# Binding a strand of a Lactobacillaceae RNase H domain

This site asks a binder to cover greasy side chains, satisfy exposed backbone groups and accommodate charges of both signs, all on one surface. The target is an RNase H type-1 domain-containing protein from Lactobacillaceae, and the design is an 89-residue minibinder. Every structure and outcome here reflects a computer model's view of the interface, not a laboratory measurement.

Target sequence: MIRLYCDAARQQHSGVSTAGAIVIVNKQQQQFKTTLGPLPDNHAAEFTALLWILQQLSLQDAMLTIYVDSKIVADSLNKQYAKHYQAYVDDIWLILNQVKFVSIEWISEKENLGAHHLALQMLHQKNKS

Starting binder: DEFELEIGDDFDLELSKEGKKRLRKLLKKGFKKVLKKSKSKRADLKVRVLKKTQFTFYVKKDKENSEEDIDNMAEMIIEKVARRLKRNQ

This is the structural model for those sequences.
């Protein structure tokens, strides 16, 4: 059973984006963060962050629950449709089709602080270099 | 195909030990029906909580869905339902 929390951070001025994720397996937590490069908007950053972390995991026949604090990301994935972000939804579902069981849930920002702080840490590190 | 279950106000607002056992039994029955029925590789299980929130669970259909796998999936759903009921208090 894998619990995945994911979030992105994006500088509005430059579009520079980062990602943070917390992955919990049998009550043991792993923390991930990365740069994503410049992206056109916050939704693109959220979708890209989720795609990134899914690519880091061994998901063949896994039981997975995904938590994001973007309602648009969660709704788009649950509908498997997005007017402006369909390519992201398709790419994510290509990965999710290998899992045994998946649930995608929208949660509040207060419930996603761990992933959020990791994304911010990465963004602050990039700004210092 | 899909299986729908509605969690209404006739359940405990915080699931009791007995309430969890009842929900587990219903979920396992729903999983077994969904996994036997469809021609597609995937099946949807939809759980609606208090007519406000719907969870959709996507399940890979194959012959190796063990009783343990069904138990684990049911426990994940029970955790989500219990958390949602607590949030609505």
């Amino acid at each position: 059973m894998i619990r995945l929390y994911c979030d992105a951070a994006r500088q509005q001025h430059s579009g520079v984006s980062t990602a943070g994720a917390i992955v919990i397996v049998n009550k043991q937590q792993q923390q991930f963060k990365t740069t994503l490069g410049p992206l056109p908007d916050n939704h693109a950053a959220e979708f890209t962050a989720l795609l990134w972390i899914l690519q880091q995991l061994s998901l063949q026949d896994a039981m997975l629950t995904i938590y994001v604090d973007s309602k648009i990301v969660a709704d788009s994935l649950n509908k498997q449709y997005a007017k402006h972000y369909q390519a992201y939804v398709d790419d994510i579902w290509l990965i999710l089709n290998q899992v045994k069981f998946v649930s995608i849930e929208w949660i509040s920002e207060k419930e996603n602080l761990g992933a959020h702080h990791l994304a911010l840490q990465m963004l602050h590190q990039k700004n210092k270099s | 195909d899909e299986f729908e279950l509605e969690i209404g106000d006739d359940f405990d607002l915080e699931l009791s030990k007995e309430g969890k056992k009842r929900l587990r039994k219903l979920l396992k029955k729903g999983f077994k029906k969904v996994l036997k029925k469809s021609k597609s590789k995937r099946a949807d299980l939809k759980v609606r909580v208090l007519k406000k929130t719907q969870f959709t669970f996507y399940v890979k259909k194959d012959k190796e869905n063990s009783e343990e796998d069904i138990d684990n999936m049911a426990e994940m759903i029970i955790e989500k339902v219990a958390r949602r009921l607590k949030r609505n208090q």

At the start, the binder's strand 3 pairs with the target's backbone at Lys100 and Val102. Its helix 2 lies across target Met63 and Phe101 and extends basic side chains toward target Glu105 and Glu111. All mutations are in the binder, and each variant is built on and compared with the current lead.

## The aromatic residues of strand 3

Following Phe57Tyr, the binder is predicted to bind more weakly. Phe57 rests against target Phe101 and Ser103, and with tyrosine there is no reliable pose. The added hydroxyl may be hard to accommodate.

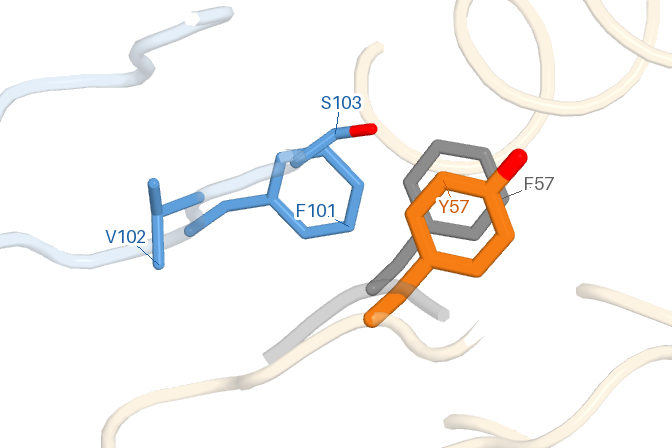
Phe57Tyr beside target Phe101, Val102 and Ser103, with the old side chain gray, the new one orange and target residues blue. The close-ups each come from a single predicted structure, whose polar contacts are dashed; the text counts only contacts that most of the models share.

The prediction for Phe57Trp is affinity-reducing. Again the model cannot place the binder with confidence. Both results suggest little room for anything larger than phenylalanine, and Phe57 stays.

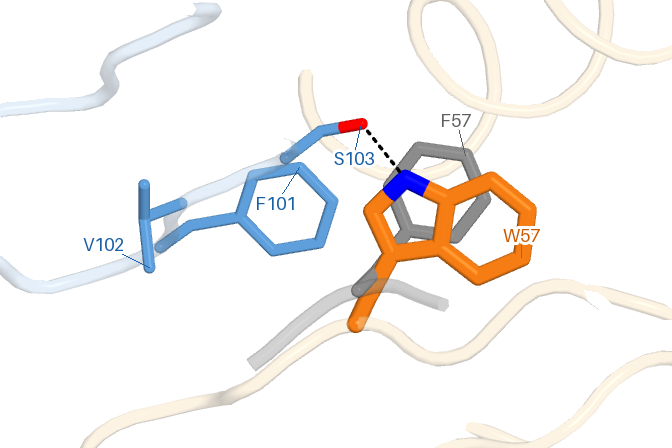
Phe57Trp with target Phe101, Val102 and Ser103.

For Tyr58Phe, the computed effect on binding is favorable. Tyr58 hydrogen-bonds to the backbone of target Asn78. Phenylalanine packs against that residue instead, keeping the contacts with target Trp93 and Val102 and the strand pairing. The hydroxyl's bond may not repay the cost of removing it from water. This variant becomes the lead.

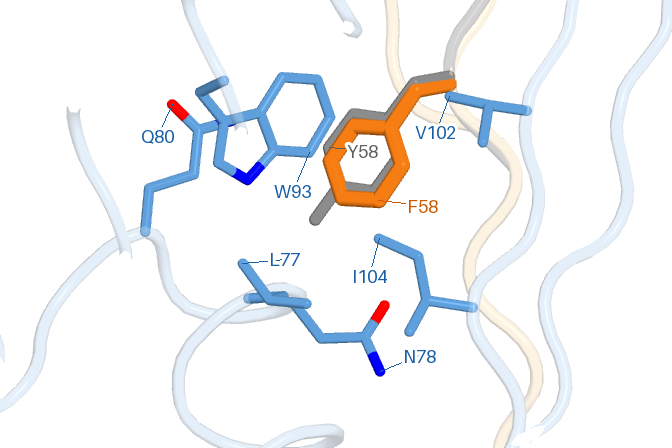
Tyr58Phe among target Asn78, Trp93, Val102 and Ile104.

## The rim and helix 2

Following Arg42Gln + Asp62Trp + Arg84Gln, predicted binding is weaker. Arg42, on strand 2, gives up its contacts with target Trp93 and Asn97, and Arg84, on helix 2, loses its salt bridge to target Glu105. Replacing loop residue Asp62 removes a like charge near target Asp61, but none of the new side chains finds a steady partner. The lead is unchanged.

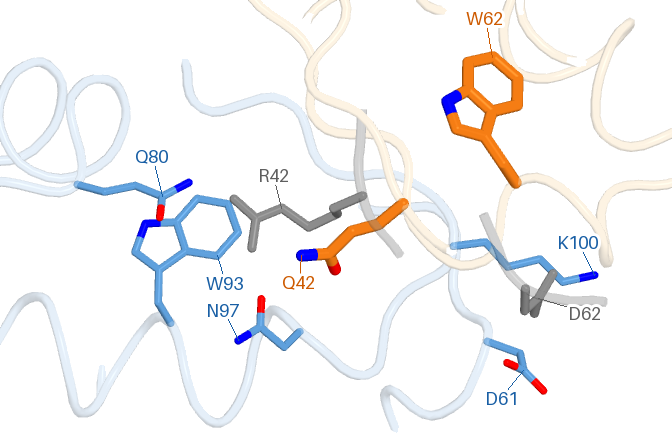
Arg42Gln and Asp62Trp with target Asp61, Trp93, Asn97 and Lys100.

Val59Ile + Asn65Glu is modelled as affinity-enhancing. In the loop, Asn65 only grazes target Lys100, whereas Glu65 forms a salt bridge to it. Binder Asp62 also pairs with that lysine, while binder Asp69 lets go. On strand 3, Ile59 touches target Phe101 more lightly than valine does. Charge pairing is a plausible explanation, though neither mutation is tested alone. Both carry forward.

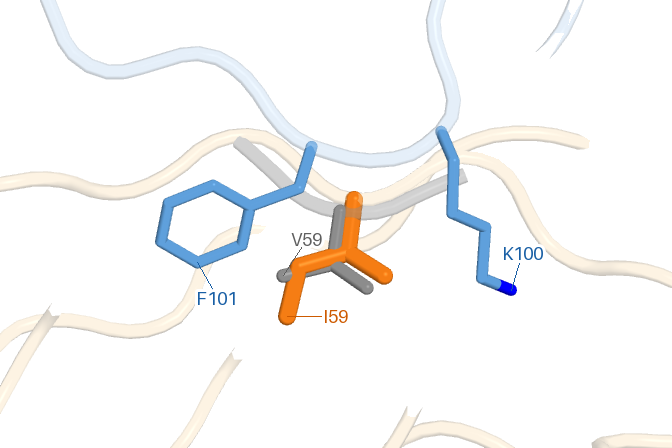
Val59Ile beside target Lys100 and Phe101.

For Lys80Arg, the expected effect on binding is strongly unfavorable. Lys80, on helix 2, lies against target Thr65 and pairs with target Glu105. Arginine keeps the salt bridge but leaves Thr65 and hydrogen-bonds to target Ser103. Since the charge is the same, the broader guanidinium group may be a poorer fit. Lysine stays.

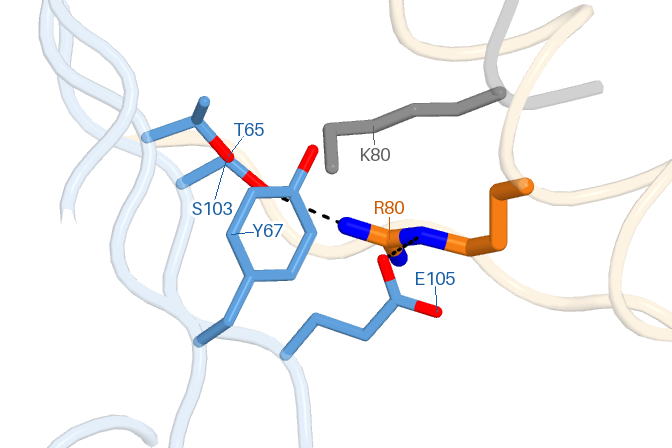
Lys80Arg with target Thr65, Tyr67, Ser103 and Glu105.

## The hydrophobic center and its surroundings

Following Phe58Tyr + Asp62Phe + Met73Gln, the binder is predicted to bind far more weakly, with no dependable pose. The variant restores the less favored tyrosine, removes an acidic partner of target Lys100, and puts a polar amide where helix 2 covers target Met63 and Phe101. Each could contribute, and none is kept.

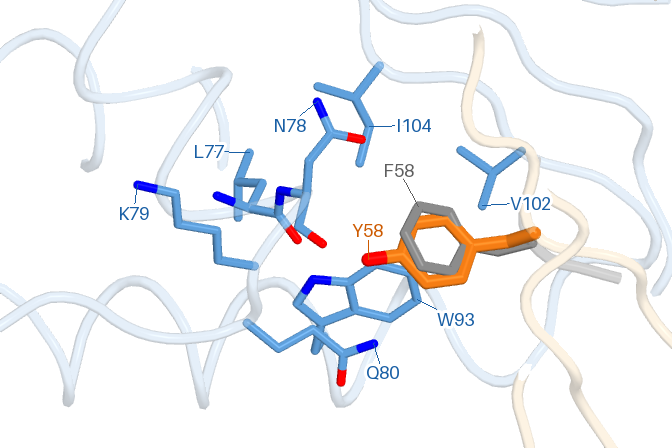
Phe58Tyr, with the variant laid onto the earlier design's pose, near target Asn78, Trp93, Val102 and Ile104.

The prediction for Arg42Gly + Phe58Leu is strongly affinity-reducing, and the binder's placement is again uncertain. Both original side chains lean on target Trp93. Glycine offers no side chain and leucine lacks a ring's broad face, so the pair probably leaves the tryptophan poorly covered. The lead stands.

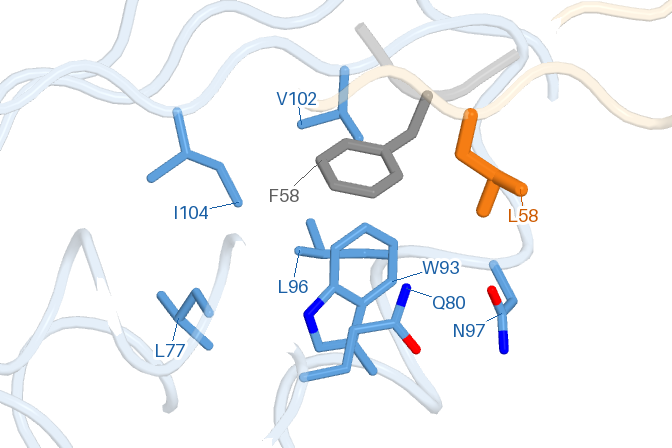
Phe58Leu near target Trp93, Val102 and Ile104.

For Glu2Val + Arg24Lys + Leu26Phe, the computed effect on binding is favorable. These positions, in strand 1 and helix 1, have no steady target contact before or after. Elsewhere, binder Phe31 and Ile59 settle against target Phe101, and binder Asp69 against target Lys100. A subtle change in the fold is possible, but the contacts do not establish a cause. All three join the lead.

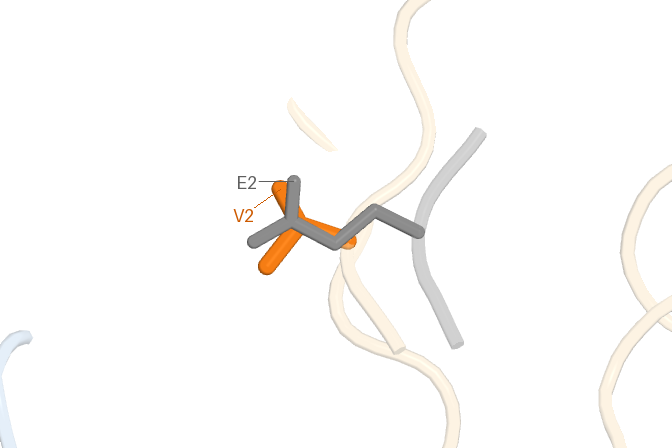
Glu2Val, with no target residue close enough to be drawn.

Following Phe58Lys + Glu75Lys, predicted binding is much weaker. Lys58 preserves the strand pairing, still lies against target Trp93 and Val102, and even hydrogen-bonds to the backbone of target Asn78. On helix 2, position 75 loses a faint contact with target Met1. A charge in a largely nonpolar niche is the likelier liability, although it is not isolated. Neither mutation is kept.

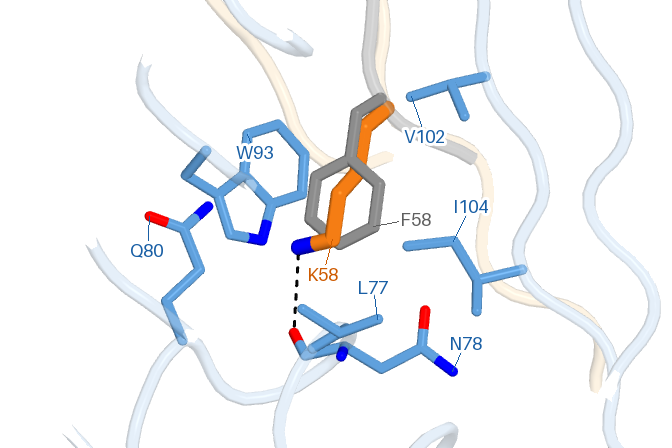
Phe58Lys among target Asn78, Trp93, Val102 and Ile104.

## The charged ends of the interface

Ile59Asp + Arg87Tyr is modelled as strongly affinity-reducing and yields no trustworthy pose. Aspartate puts a charge where isoleucine meets target Phe101, and tyrosine cannot replace the salt bridges from Arg87, late in helix 2, to target Glu105 and Glu111. Either could account for the loss. The lead keeps both residues.

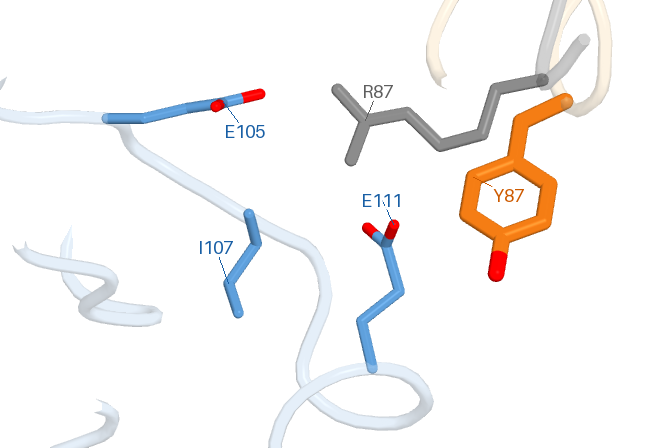
Arg87Tyr near target Glu105, Ile107 and Glu111.

For Lys60His + Arg83Gly, the expected effect on binding is strongly unfavorable. His60 keeps the strand pairing with target Lys100 but loses the salt bridge to target Asp61, and its hydrogen bond moves from the backbone of target Gln98 to that of Asn97. Gly83 gives up hydrogen bonds to target Tyr5 and Tyr67 and may also loosen helix 2. Both are dropped.

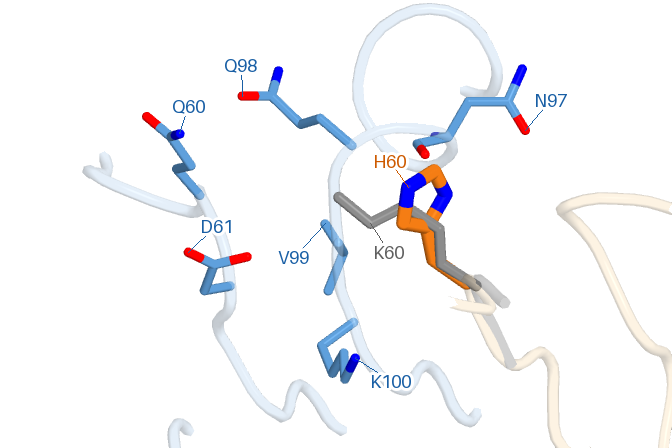
Lys60His with target Asp61, Asn97, Gln98 and Lys100.

Following Glu75Ala + Arg87Val, the binder is predicted to bind far more weakly, without a settled pose. Glu75 only brushes target Met1, so suspicion falls on the loss of Arg87's pairing with the target glutamates. Valine is also a poor helix former. The lead is unchanged.

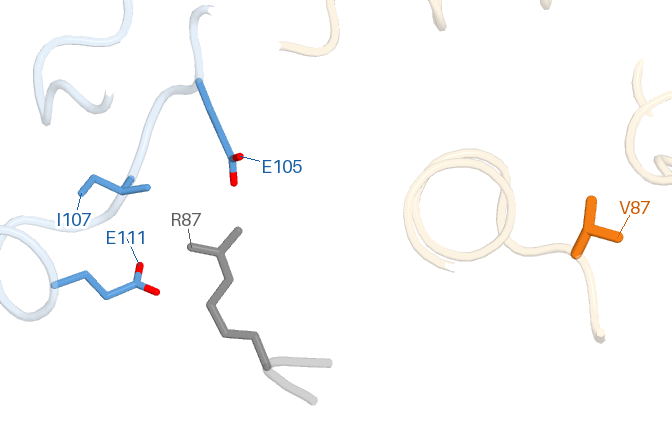
Arg87Val, with the variant laid onto the earlier design's pose, near target Glu105, Ile107 and Glu111.

## Around target Trp93 and Phe101

The prediction for Arg42Leu + Phe57Thr is affinity-reducing. Leu42 still contacts target Trp93 but cannot hydrogen-bond to target Asn97. Thr57 touches target Phe101 and Ser103 as phenylalanine does, though with a smaller, partly polar surface. The variant is set aside.

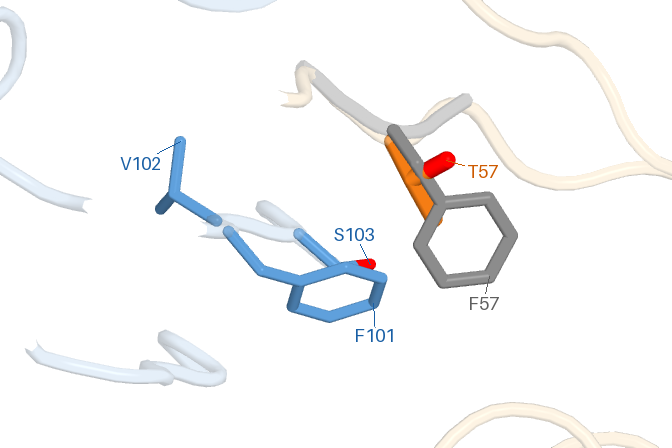
Phe57Thr beside target Phe101, Val102 and Ser103.

For Arg42Leu + Phe57Val, the computed effect on binding is favorable, and this becomes the lead. Leu42 again rests on target Trp93, while Val57 contacts only target Phe101. Binder Lys80 now also reaches that ring, and binder Arg83 pairs with target Glu105. This variant differs from the previous one only by a methyl in place of a hydroxyl, which suggests that position 57 prefers a compact, fully nonpolar side chain. Leucine's own contribution remains unknown.

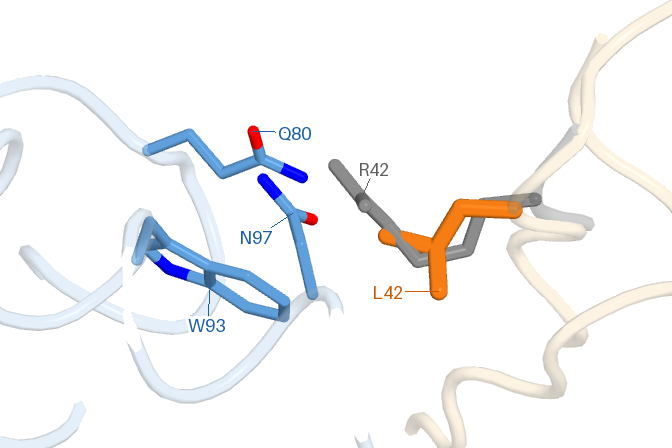
Arg42Leu with target Gln80, Trp93 and Asn97.

Following Leu42Phe + Lys80Arg, predicted binding is weaker. Phe42 meets target Asn97 instead of Trp93. Arg80 again turns to target Ser103, leaving target Thr65 and Phe101, and binder Arg84 loses its salt bridge to target Glu105. Arginine's earlier result makes it a likely contributor. Neither mutation is adopted.

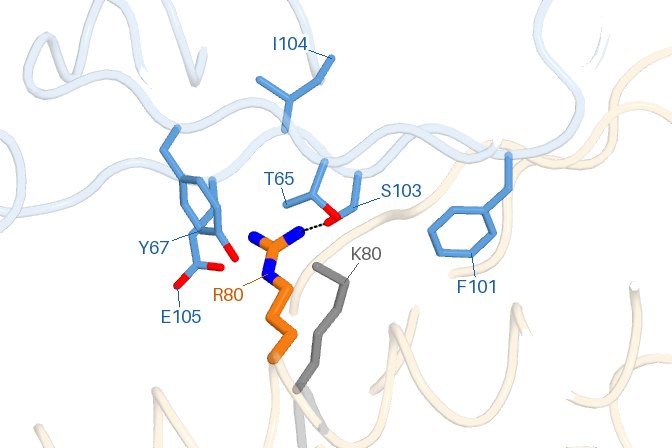
Lys80Arg with target Thr65, Phe101, Ser103 and Glu105.

## The loop and the outer scaffold

Lys60Arg + Asp62Asn + Lys80Arg is modelled as affinity-reducing. Arg60 reproduces most of lysine's contacts, including the salt bridge to target Asp61. Asn62 removes the repulsion from that aspartate but also the salt bridge to target Lys100. Arg80 shifts as before, so the loss cannot be assigned to the other two mutations. The lead stands.

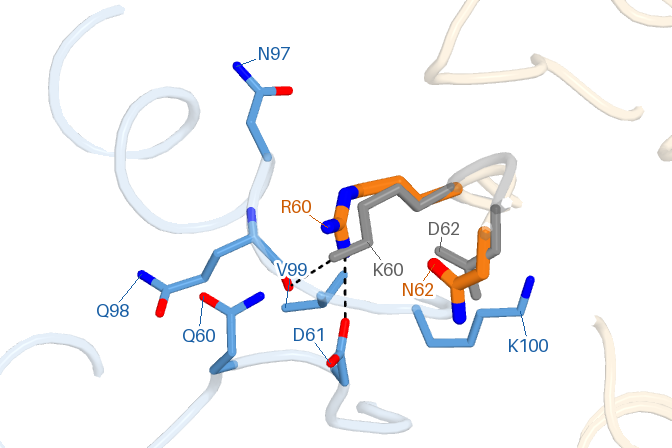
Lys60Arg and Asp62Asn near target Asp61, Gln98, Val99 and Lys100.

For Leu5Ile + Glu18Lys, the expected effect on binding is about neutral. These strand 1 and helix 1 positions make no lasting target contact in either form, and the mutations are not carried forward.

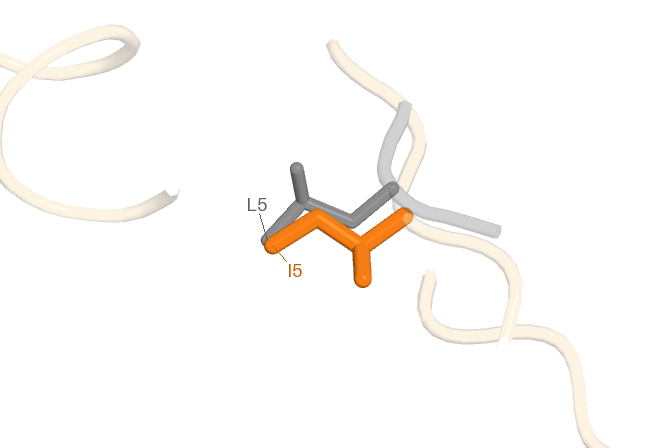
Leu5Ile, with no target residue near enough to show.

Following Ser16Asn + Val57Phe, the binder is predicted to bind more weakly. Loop position 16 has no steady target contact either way. Phe57 regains target Ser103, but binder Lys80 leaves target Phe101 and binder Arg83 loses target Glu105. This reverses gains seen with valine and suggests that the ring crowds helix 2, though Ser16Asn may contribute. Val57 stays.

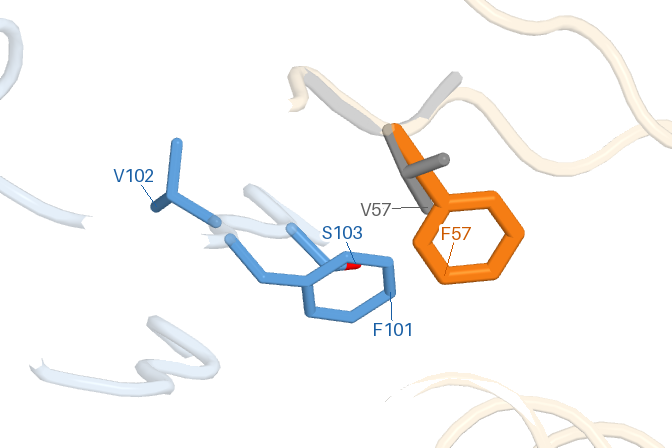
Val57Phe beside target Phe101, Val102 and Ser103.

## The complete interface

The best design carries Glu2Val + Arg24Lys + Leu26Phe + Arg42Leu + Phe57Val + Tyr58Phe + Val59Ile + Asn65Glu. Its interface is modelled with confidence, and its predicted binding is far better than that of the start.

Final binder: DVFELEIGDDFDLELSKEGKKRLKKFLKKGFKKVLKKSKSKLADLKVRVLKKTQFTVFIKKDKEESEEDIDNMAEMIIEKVARRLKRNQ

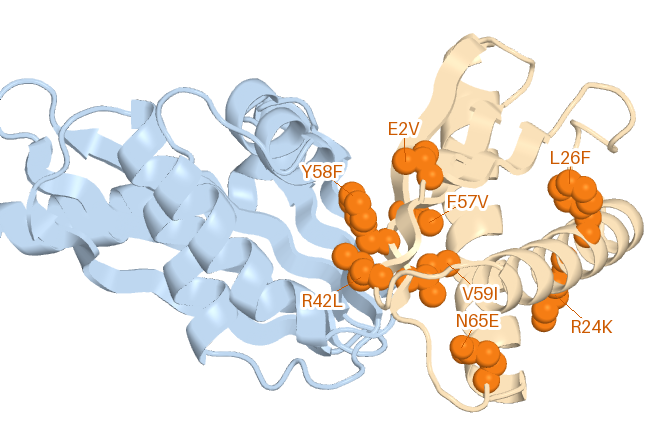
The final complex, with the target pale blue, the binder pale orange and side chains that differ from the start as orange spheres.

The predictions favor a binder strand paired with the target's backbone at Lys100 and Val102, with nonpolar side chains on both faces. On one face, binder Phe58 meets target Trp93, Val102 and Ile104, with binder Leu42 also on the tryptophan. On the other, binder Val57, Ile59, Met73, Met76 and Ile77 surround target Phe101, and the methionines also cover target Met63.

Around this center, they favor complementary charges: binder Lys60 for target Asp61, binder Asp62 and Glu65 for target Lys100, and binder Lys80, Arg83, Arg84 and Arg87 for target Glu105 and Glu111. Much of the support for these pairings comes from combined mutations, so their individual worth is uncertain.

The predictions most clearly disfavor large rings or a hydroxyl at binder position 57, tyrosine at 58 and arginine at 80. With less certainty, they also argue against placing charges in the nonpolar center or stripping the arginines from helix 2.